The target is 8-oxo-dGTPase from Bacillota.

Target sequence: MQVIFYEFDVIDDEKLNFAVILTQYNDQWIYVKHKERQTWEIPGGRREPNESIENTARRELYEETGALTYNLSPLCVYSVKRGIDDESYGALYYSEVLELGPLPSVSEIGEIRIMQGLPSELTYPAIQPELYNKGLDKLYFRENK

Starting antibody Fv, numbered sequentially along each chain: VH: DVQLQESGPSLVKPSQTLSLTCSVTGDSGNGNNWSWIRKFPGNRLEYMGFVSRNGSTDYNPSLKSRISITRDTSKNQYYLDLNSVTTEDTATYYCANGSLAYWGQGTLVTVSA VL: DIVLTQSPATLSVTPGNSVSLSCRASQSVYKEVHWYQQKSHESPRLLIKYAKFLMSGIPSRFSGSGSGTDFTLSINSVETEDFGMYFCQQGFTEPHTFGGGTKLEIK

Backbone model:
């Protein structure tokens, strides 16, 4: 299993089936726990039919965190490759949340956590640290230049 | 600007509960996490835990069931209770925001009989 | 718990000279090391976050580097106001921990 990164314009939009949103609130990161799980995830989810990947990011951000007012910036595209014929693609976003509301009543999320760094118990421990680390590179190391 | 100030007793007897208040002024933002950190004699810093915007908490396992961090959002105040103190709890106590970018001035608490 | 080992424990320097302070983590913390300055009777002041990102208002003579387990804070041309304690802190894995500190003092 391998996580590979691309600039946004390199991968055809129709291949992007997931949006993942590195979500910051008051200089800390938001993670979500599904009601049926014991592990934490970066906010995100699967693209719906006839939905742009950006609208997937906006929808998942609200549904999973209750974010009301925010900025949303694309960072890159990623893929998860398990073999030459087994590769899936997603879009990685950054959001700075300015106003955080309650979780929607129909949300599949049971709890959110706002913290520095990564939670110790991740749903996708082979993937999500790679996404987090790439996001830090895009956000902070570019800004120092 | 966010400003934080710790207040409470400077002397606590062993076996009692150490209780401190963090008062926050300026733009605290709804939903900030607020943390407590202490510095022991000899300059060792220990992260104690936080309370989140919705009242949930996360504590350093080393403090287990002795610690409680609570809040009163109407007063913009955050409270530390540390139960069953010993002389080893003598330290300077700081409150800080969740990202540890803004710290209070610190308050020395001495635990002695 | 991740142990952060800072070295040296004390560093004596003549103002105008440059120094480097080391922070070594017991396991990888990627780039999530933050550096604090604490002067006598003052609270800690965040200088650098994420190993390299200089906080607003901090002089450009401060810089940071490293990733994984080995991190360095550098002060180019030390000034008299720079003397005090320096701590590293890791924010990558809970519980978050601090190094034991380096005292920067006048030679």
């Amino acid at each position: 299993m391998q996580v590979i990164f691309y600039e946004f314009d390199v991968i055809d939009d129709e291949k992007l089936n997931f949006a993942v949103i590195l979500t910051q609130y008051n200089d800390q990161w938001i993670y979500v726990k599904h009601k049926e799980r014991q592990t934490w995830e970066i906010p995100g989810g699967r693209r719906e039919p006839n939905e742009s990947i950006e609208n997937t990011a906006r929808r998942e951000l609200y549904e999973e965190t209750g974010a009301l007012t925010y900025n949303l910036s694309p960072l890159c595209v990623y893929s998860v490759k398990r073999g030459i014929d087994d590769e899936s693609y997603g879009a990685l976003y950054y959001s700075e949340v300015l106003e955080l509301g309650p979780l929607p009543s129909v949300s599949e999320i049971g709890e959110i956590r706002i913290m520095q760094g990564l939670p110790s118990e991740l749903t996708y421990p082979a993937i999500q640290p790679e996404l987090y680390n790439k996001g830090l590179d895009k956000l902070y190391f570019r800004e120092n230049k | 600007d966010v400003q934080l100030q710790e207040s409470g007793p400077s002397l606590v007897k062993p076996s009692q509960t150490l209780s401190l208040t963090c008062s926050v002024t300026g733009d605290s933002g709804n939903g900030n996490n607020w943390s407590w950190i202490r510095k022991f004699p000899g300059n060792r810093l220990e992260y104690m835990g936080f309370v989140s915007r919705n009242g949930s908490t996360d504590y350093n396992p080393s403090l287990k069931s002795r610690i409680s961090i609570t809040r009163d959002t109407s007063k913009n105040q955050y409270y530390l209770d540390l139960n069953s103190v010993t002389t080893e709890d003598t330290a300077t106590y700081y409150c800080a925001n969740g990202s540890l970018a803004y710290w209070g001035q610190g308050t020395l608490v001495t635990v002695s009989a | 718990d991740i142990v952060l080992t800072q070295s040296p424990a004390t560093l004596s320097v003549t103002p105008g000279n440059s120094v480097s302070l080391s922070c070594r983590a017991s396991q990888s913390v990627y780039k999530e090391v933050h550096w604090y300055q604490q002067k006598s009777h003052e609270s800690p002041r965040l200088l650098i976050k994420y190993a390299k990102f200089l906080m607003s208002g901090i002089p450009s003579r401060f810089s940071g580097s490293g990733s994984g387990t080995d991190f360095t804070l550098s002060i180019n041309s030390v000034e008299t106001e720079d003397f005090g304690m320096y701590f590293c802190q890791q924010g990558f894995t809970e519980p978050h921990t601090f190094g034991g500190g380096t005292k920067l003092e006048i030679k």

All structures and binding effects described here are computed predictions, and none has been measured in a laboratory.

## Design 1: light-chain position 32

Light-chain Glu32 to Asn, in CDR-L1, is predicted to be helpful, and this design becomes the current lead. Glutamate hydrogen-bonds to target Tyr132 and the Gly117 backbone. Asparagine gives up Gly117, still bonds to and rests against Tyr132, and adds a hydrogen bond to target Asn133. A shorter, neutral amide seems to suit these polar neighbours.

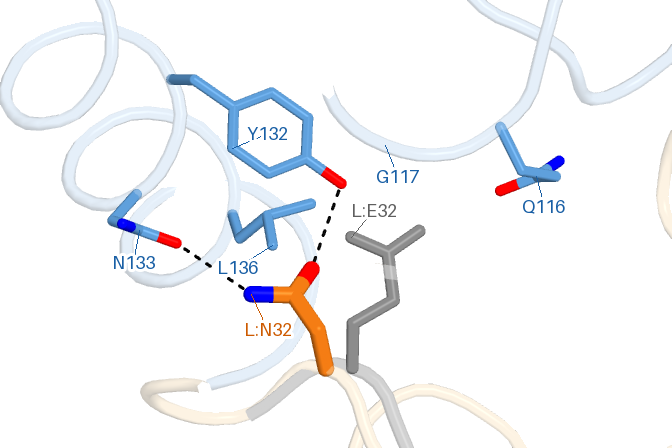
Light-chain Glu32 (gray) to Asn (orange), with target Gly117, Tyr132 and Asn133 in blue. These views use one predicted model apiece and draw its polar contacts as dashes; only those that persist from model to model count as bonds in the text.

## Design 2: light-chain position 52

Light-chain Lys52 to Arg, in CDR-L2, is predicted to be harmless but brings no gain, so the current lead stays. Either long, positive side chain lies against target Phe141, apparently doing the same job.

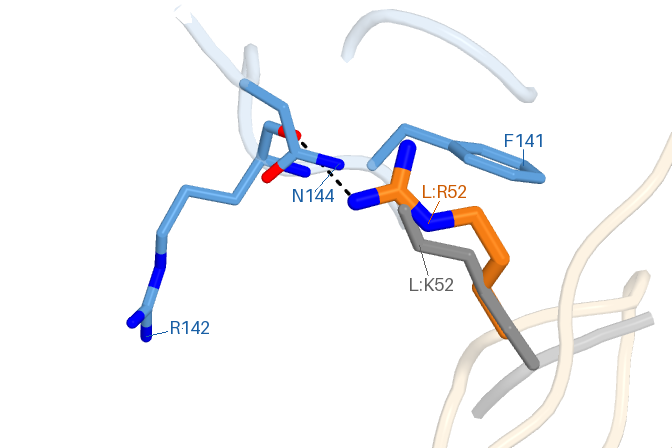
Light-chain Lys52 to Arg, beside target Phe141, Arg142 and Asn144.

## Design 3: CDR-H3, L1 and L2

Heavy-chain Ser99 to Tyr, with light-chain Tyr30 to Trp and Tyr50 to Asn, ranks far lower than the current lead and is dropped. The complex cannot be modelled reliably, so only the old contacts offer clues. Light-chain Tyr50 hydrogen-bonds to target Trp29 and covers Leu136, Tyr140 and Phe141, a hydrophobic patch that asparagine would probably fill poorly. The other replacements add bulk and could also be responsible.

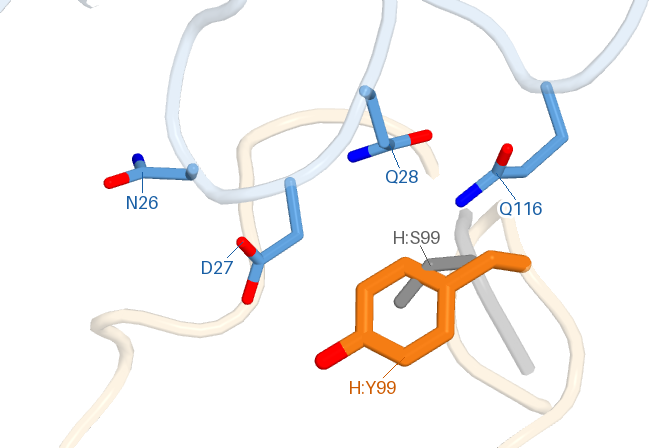
Heavy-chain Ser99 to Tyr, with target Asn26, Asp27, Gln28 and Gln116.

## Design 4: light-chain position 92

Light-chain Phe92 to Asn, in CDR-L3, is predicted to be very harmful and is discarded. Phenylalanine nestles against target Leu118 and Tyr132 while its backbone hydrogen-bonds to that of Leu118. Asparagine loses these interactions, and light-chain Asn32 loses its bond to target Asn133. A new salt bridge from light-chain Glu94 to target Arg113 does not compensate. This isolated replacement suggests that hydrophobic packing here steadies the surrounding interface.

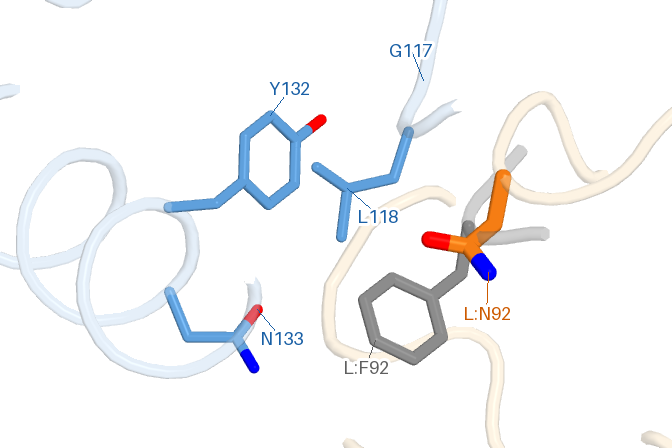
Light-chain Phe92 to Asn, near target Leu118 and Tyr132.

## Design 5: CDR-H2 and L1

Combining heavy-chain Phe50 to Gln and Ser56 to Asp with light-chain Asn32 to Lys ranks far lower, leaving the current lead in place. Glutamine trades packing against target Arg113 and Met115 for hydrogen bonds to Gln28 and the Ile114 backbone. Aspartate loses serine's bond to target Glu111, whose like charge may repel it. Lysine still reaches target Asn133 but no longer hydrogen-bonds to Tyr132. Any of these could contribute to the drop.

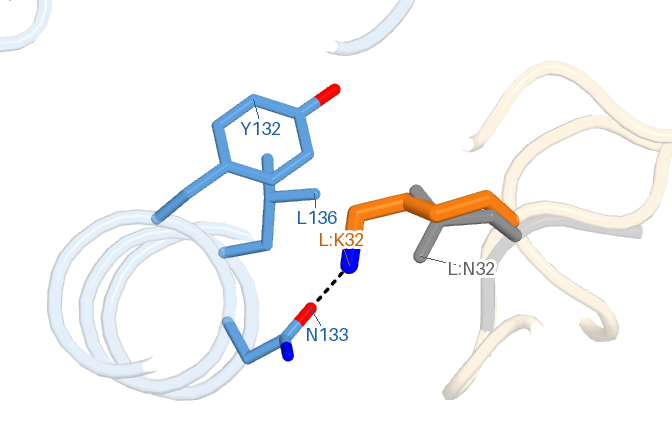
Light-chain Asn32 to Lys, with target Tyr132, Asn133 and Leu136.

## Design 6: CDR-H3, L1 and L3

Heavy-chain Ser99 to Leu joins light-chain Tyr30 to Trp, Gly91 to Lys and Phe92 to Tyr. The set is predicted to be harmful and is not kept. Leucine gains packing against target Asp27, tryptophan stays on Asn133, and the new tyrosine preserves phenylalanine's contacts while bonding to Asn133. Lysine leans on target Gln116 but loses glycine's backbone hydrogen bond to Gly117. That loss, with others elsewhere in the light chain, may outweigh the gains.

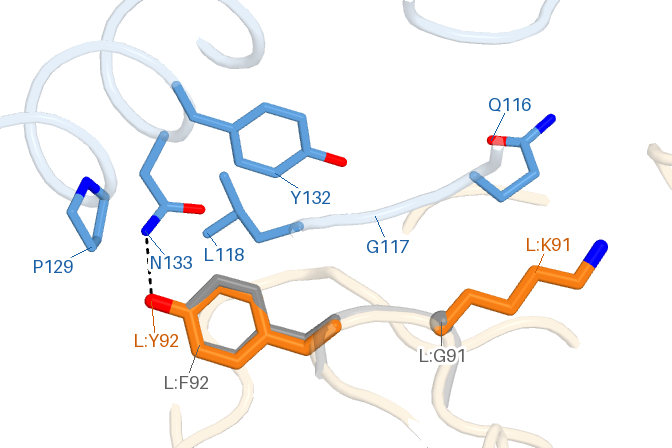
Light-chain Phe92 to Tyr and Gly91 to Lys, among target Gln116, Gly117, Leu118, Tyr132 and Asn133.

## Design 7: CDR-H2, L2 and L3

Heavy-chain Thr57 to Arg, with light-chain Tyr50 to Trp and Gly91 to Tyr, ranks about level with the current lead, which stays. Arginine finds no lasting partner. Tryptophan spreads along the target helix from Tyr132 to Tyr140 and hydrogen-bonds to Asp137 instead of Trp29. The new tyrosine meets target Gln116, but CDR-L3 loses its backbone bonds to Gly117 and Leu118. Broader helix coverage may offset the lost backbone pairing.

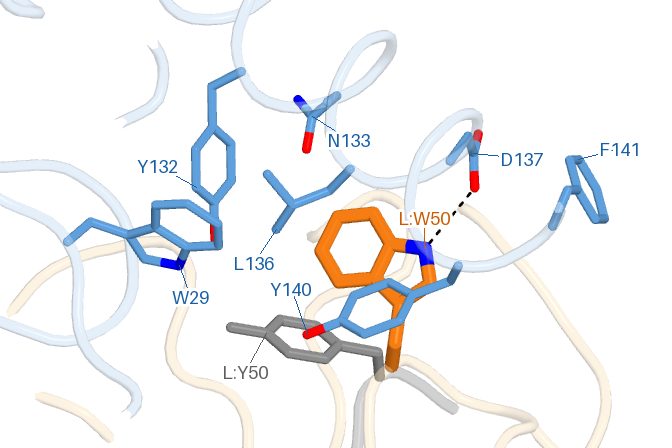
Light-chain Tyr50 to Trp, with target Trp29, Tyr132, Leu136, Asp137 and Tyr140.

## Design 8: CDR-H1, H2, L1 and L2

Heavy-chain Gly31 to Asn and Arg53 to His, plus light-chain Tyr30 to His and Tyr50 to Asp, are together predicted to be very harmful and are dropped. Neither new heavy-chain residue holds a contact. Light-chain His30 adds a hydrogen bond to target Asp137, but light-chain Asp50 disengages and light-chain Asn32 loses target Tyr132. A short, negative side chain at position 50 plausibly suits neither the target's hydrophobic patch nor its acidic Asp137.

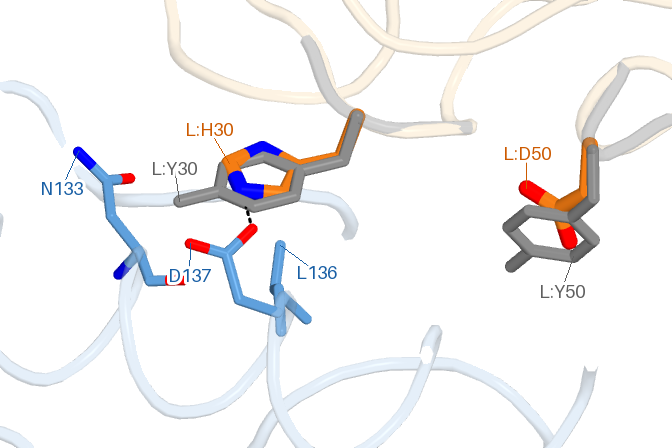
Light-chain Tyr50 to Asp and Tyr30 to His near target Asn133, Leu136 and Asp137, with the old binder superimposed on the new pose.

## Design 9: light-chain position 96

Light-chain His96 to Ser, in CDR-L3, is predicted to be harmless, and the current lead is unchanged. Histidine rests against target Gln116, which serine only grazes, and heavy-chain Phe50 also loses its packing with target Met115. These contacts appear dispensable here.

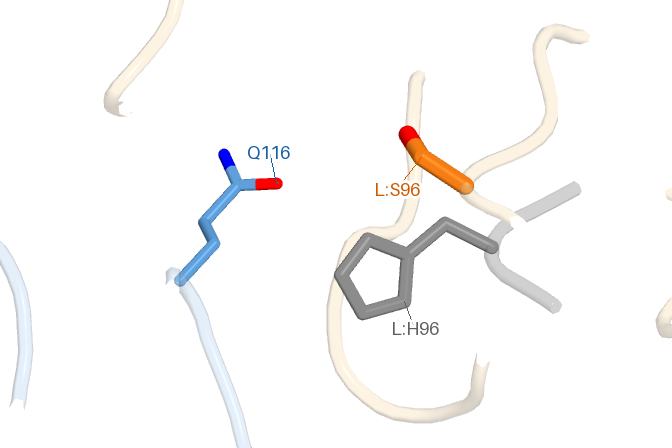
Light-chain His96 to Ser, beside target Gln116.

## Design 10: CDR-H2, L2 and L3

With heavy-chain Phe50 to Trp and light-chain Lys52 to Phe, Gly91 to Ser and Thr93 to Ala, the design ranks lower and is set aside. Tryptophan keeps target Arg113 but loses Met115, the new phenylalanine still meets Phe141, and alanine removes only a marginal contact. Serine loses the backbone bond to target Gly117, while neighbouring light-chain Phe92 loses its bond to target Leu118 and its packing against Tyr132. A disturbed CDR-L3 is a plausible cause, though no replacement is isolated.

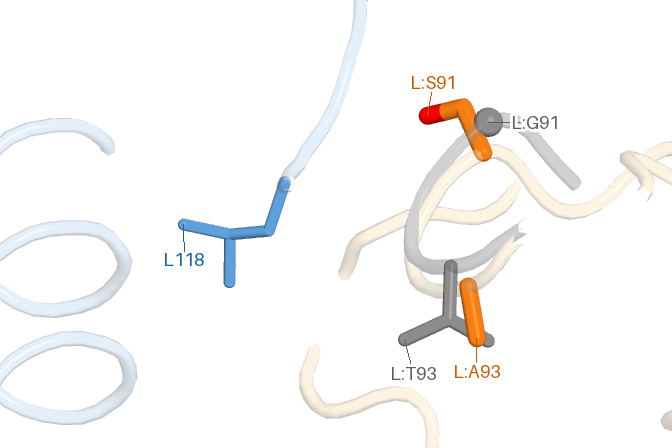
Light-chain Gly91 to Ser and Thr93 to Ala, next to target Leu118.

## Design 11: CDR-L1, L2 and L3

Light-chain Lys31 to Ile, Lys52 to Arg and Phe92 to Leu together rank higher, and all pass into the current lead. Isoleucine gives up a salt bridge to target Asp137 and lies against Leu136 as well as Phe141. Arginine, harmless alone in Design 2, stays on Phe141. Leucine retains phenylalanine's contacts with target Leu118 and Tyr132, so position 92 apparently needs no ring. A better hydrophobic fit may explain the gain, but the credit belongs to the set.

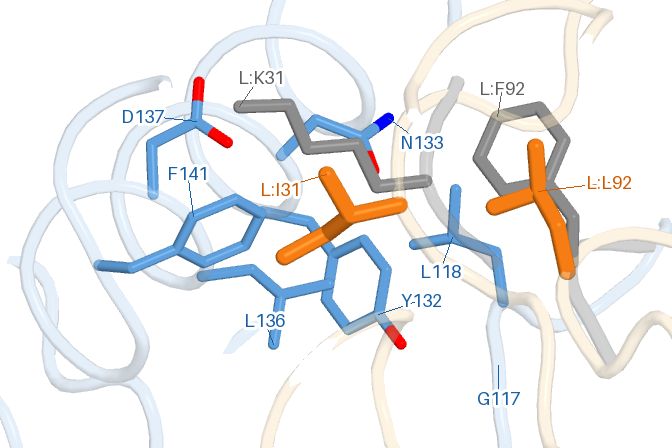
Light-chain Phe92 to Leu and Lys31 to Ile, with target Leu118, Tyr132, Leu136, Asp137 and Phe141.

## Design 12: CDR-H1, H2, L2 and L3

Heavy-chain Gly31 to Arg and Arg53 to Thr accompany light-chain Phe53 to Val and Gly91 to Arg. The combination is predicted to be helpful and becomes the current lead. Heavy-chain Arg31 lies across target Tyr25 and Leu100, where glycine offered almost nothing, while heavy-chain Thr53 makes no stable contact. Valine keeps the packing against target Tyr140. Light-chain Arg91 reaches target Gln116 and, unlike lysine, tyrosine or serine in earlier designs, preserves the backbone bond to Gly117. The long arginine side chains may supply enough packing to outweigh contacts lost elsewhere.

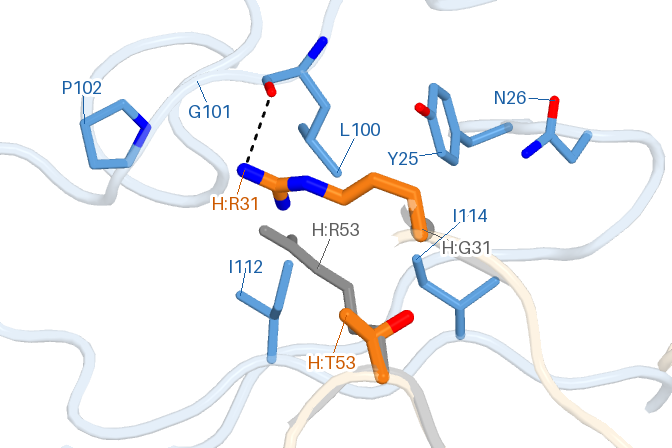
Heavy-chain Gly31 to Arg and Arg53 to Thr, near target Tyr25, Asn26 and Leu100.

## Design 13: heavy-chain position 99

Heavy-chain Ser99 to Ala, in CDR-H3, ranks about the same and is not adopted. Both small residues merely brush target Asp27, Gln28 and Gln116, suggesting that the hydroxyl contributes little. A new hydrogen bond from light-chain Tyr30 to target Glu130 brings no evident benefit.

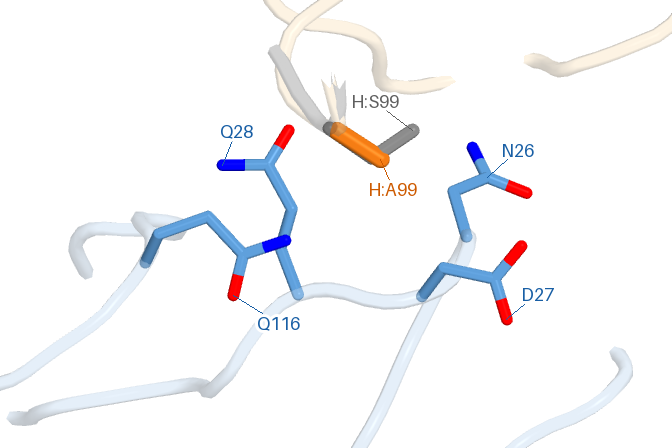
Heavy-chain Ser99 to Ala, with target Asn26, Asp27, Gln28 and Gln116.

## Design 14: CDR-H1, H3 and L1

Heavy-chain Arg31 to Thr, Asn33 to Ala and Ser99 to His, with light-chain Tyr30 to His, are jointly predicted to be harmful, so the current lead stands. Threonine loses the packing against target Tyr25 and Leu100, and alanine loses the hydrogen bond to the Ile114 backbone. The histidines add contacts with target Asp27 and Asp137, apparently too little to repay the CDR-H1 losses.

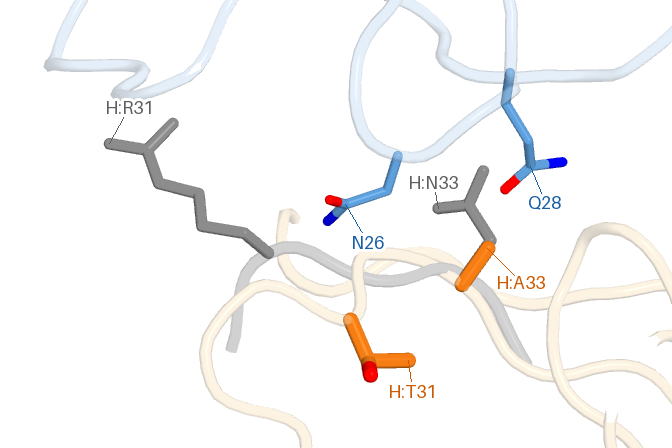
Heavy-chain Arg31 to Thr and Asn33 to Ala near target Asn26 and Gln28, with the old binder superimposed on the new pose.

## What the predictions favor

Design 12 is the best overall and ranks far higher than the start. It carries heavy-chain Arg31 and Thr53, and light-chain Ile31, Asn32, Arg52, Val53, Arg91 and Leu92.

Final sequence: VH: DVQLQESGPSLVKPSQTLSLTCSVTGDSGNRNNWSWIRKFPGNRLEYMGFVSTNGSTDYNPSLKSRISITRDTSKNQYYLDLNSVTTEDTATYYCANGSLAYWGQGTLVTVSA VL: DIVLTQSPATLSVTPGNSVSLSCRASQSVYINVHWYQQKSHESPRLLIKYARVLMSGIPSRFSGSGSGTDFTLSINSVETEDFGMYFCQQRLTEPHTFGGGTKLEIK

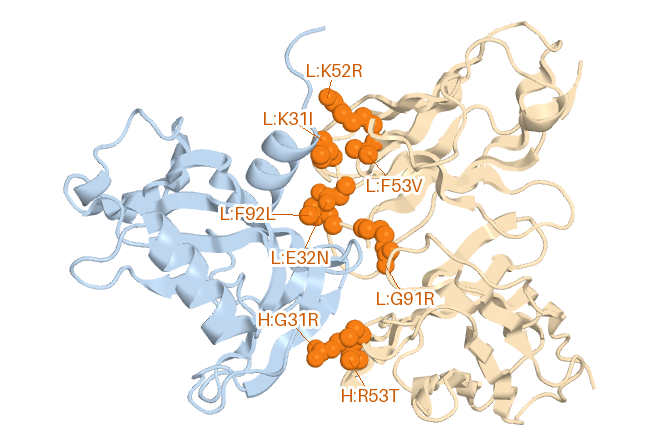
The final complex, with the target pale blue, the binder pale orange and side chains that differ from the start as orange spheres.

The clearest preferences come from isolated light-chain replacements: asparagine at 32, bonding to target Tyr132 and Asn133, and a hydrophobic residue at 92, against target Leu118 and Tyr132.

Less directly, the combined replacements favor an aromatic at light-chain 50 and a hydrophobic residue at light-chain 31, covering the target helix around Leu136 and Tyr140. They also favor arginine at light-chain 91, with CDR-L3 backbone pairing to target Gly117 and Leu118 intact. In the heavy chain, they support Arg31 across target Tyr25 and Leu100, and Asn33 bonding to the target Ile114 backbone. Light-chain 52 and 96 and heavy-chain 99 tolerate the replacements tried alone.

The predictions argue against short polar or acidic residues at light-chain 50, and against asparagine at light-chain 92. Where hydrophobic packing at these positions is lost, new polar contacts elsewhere do not make up for it.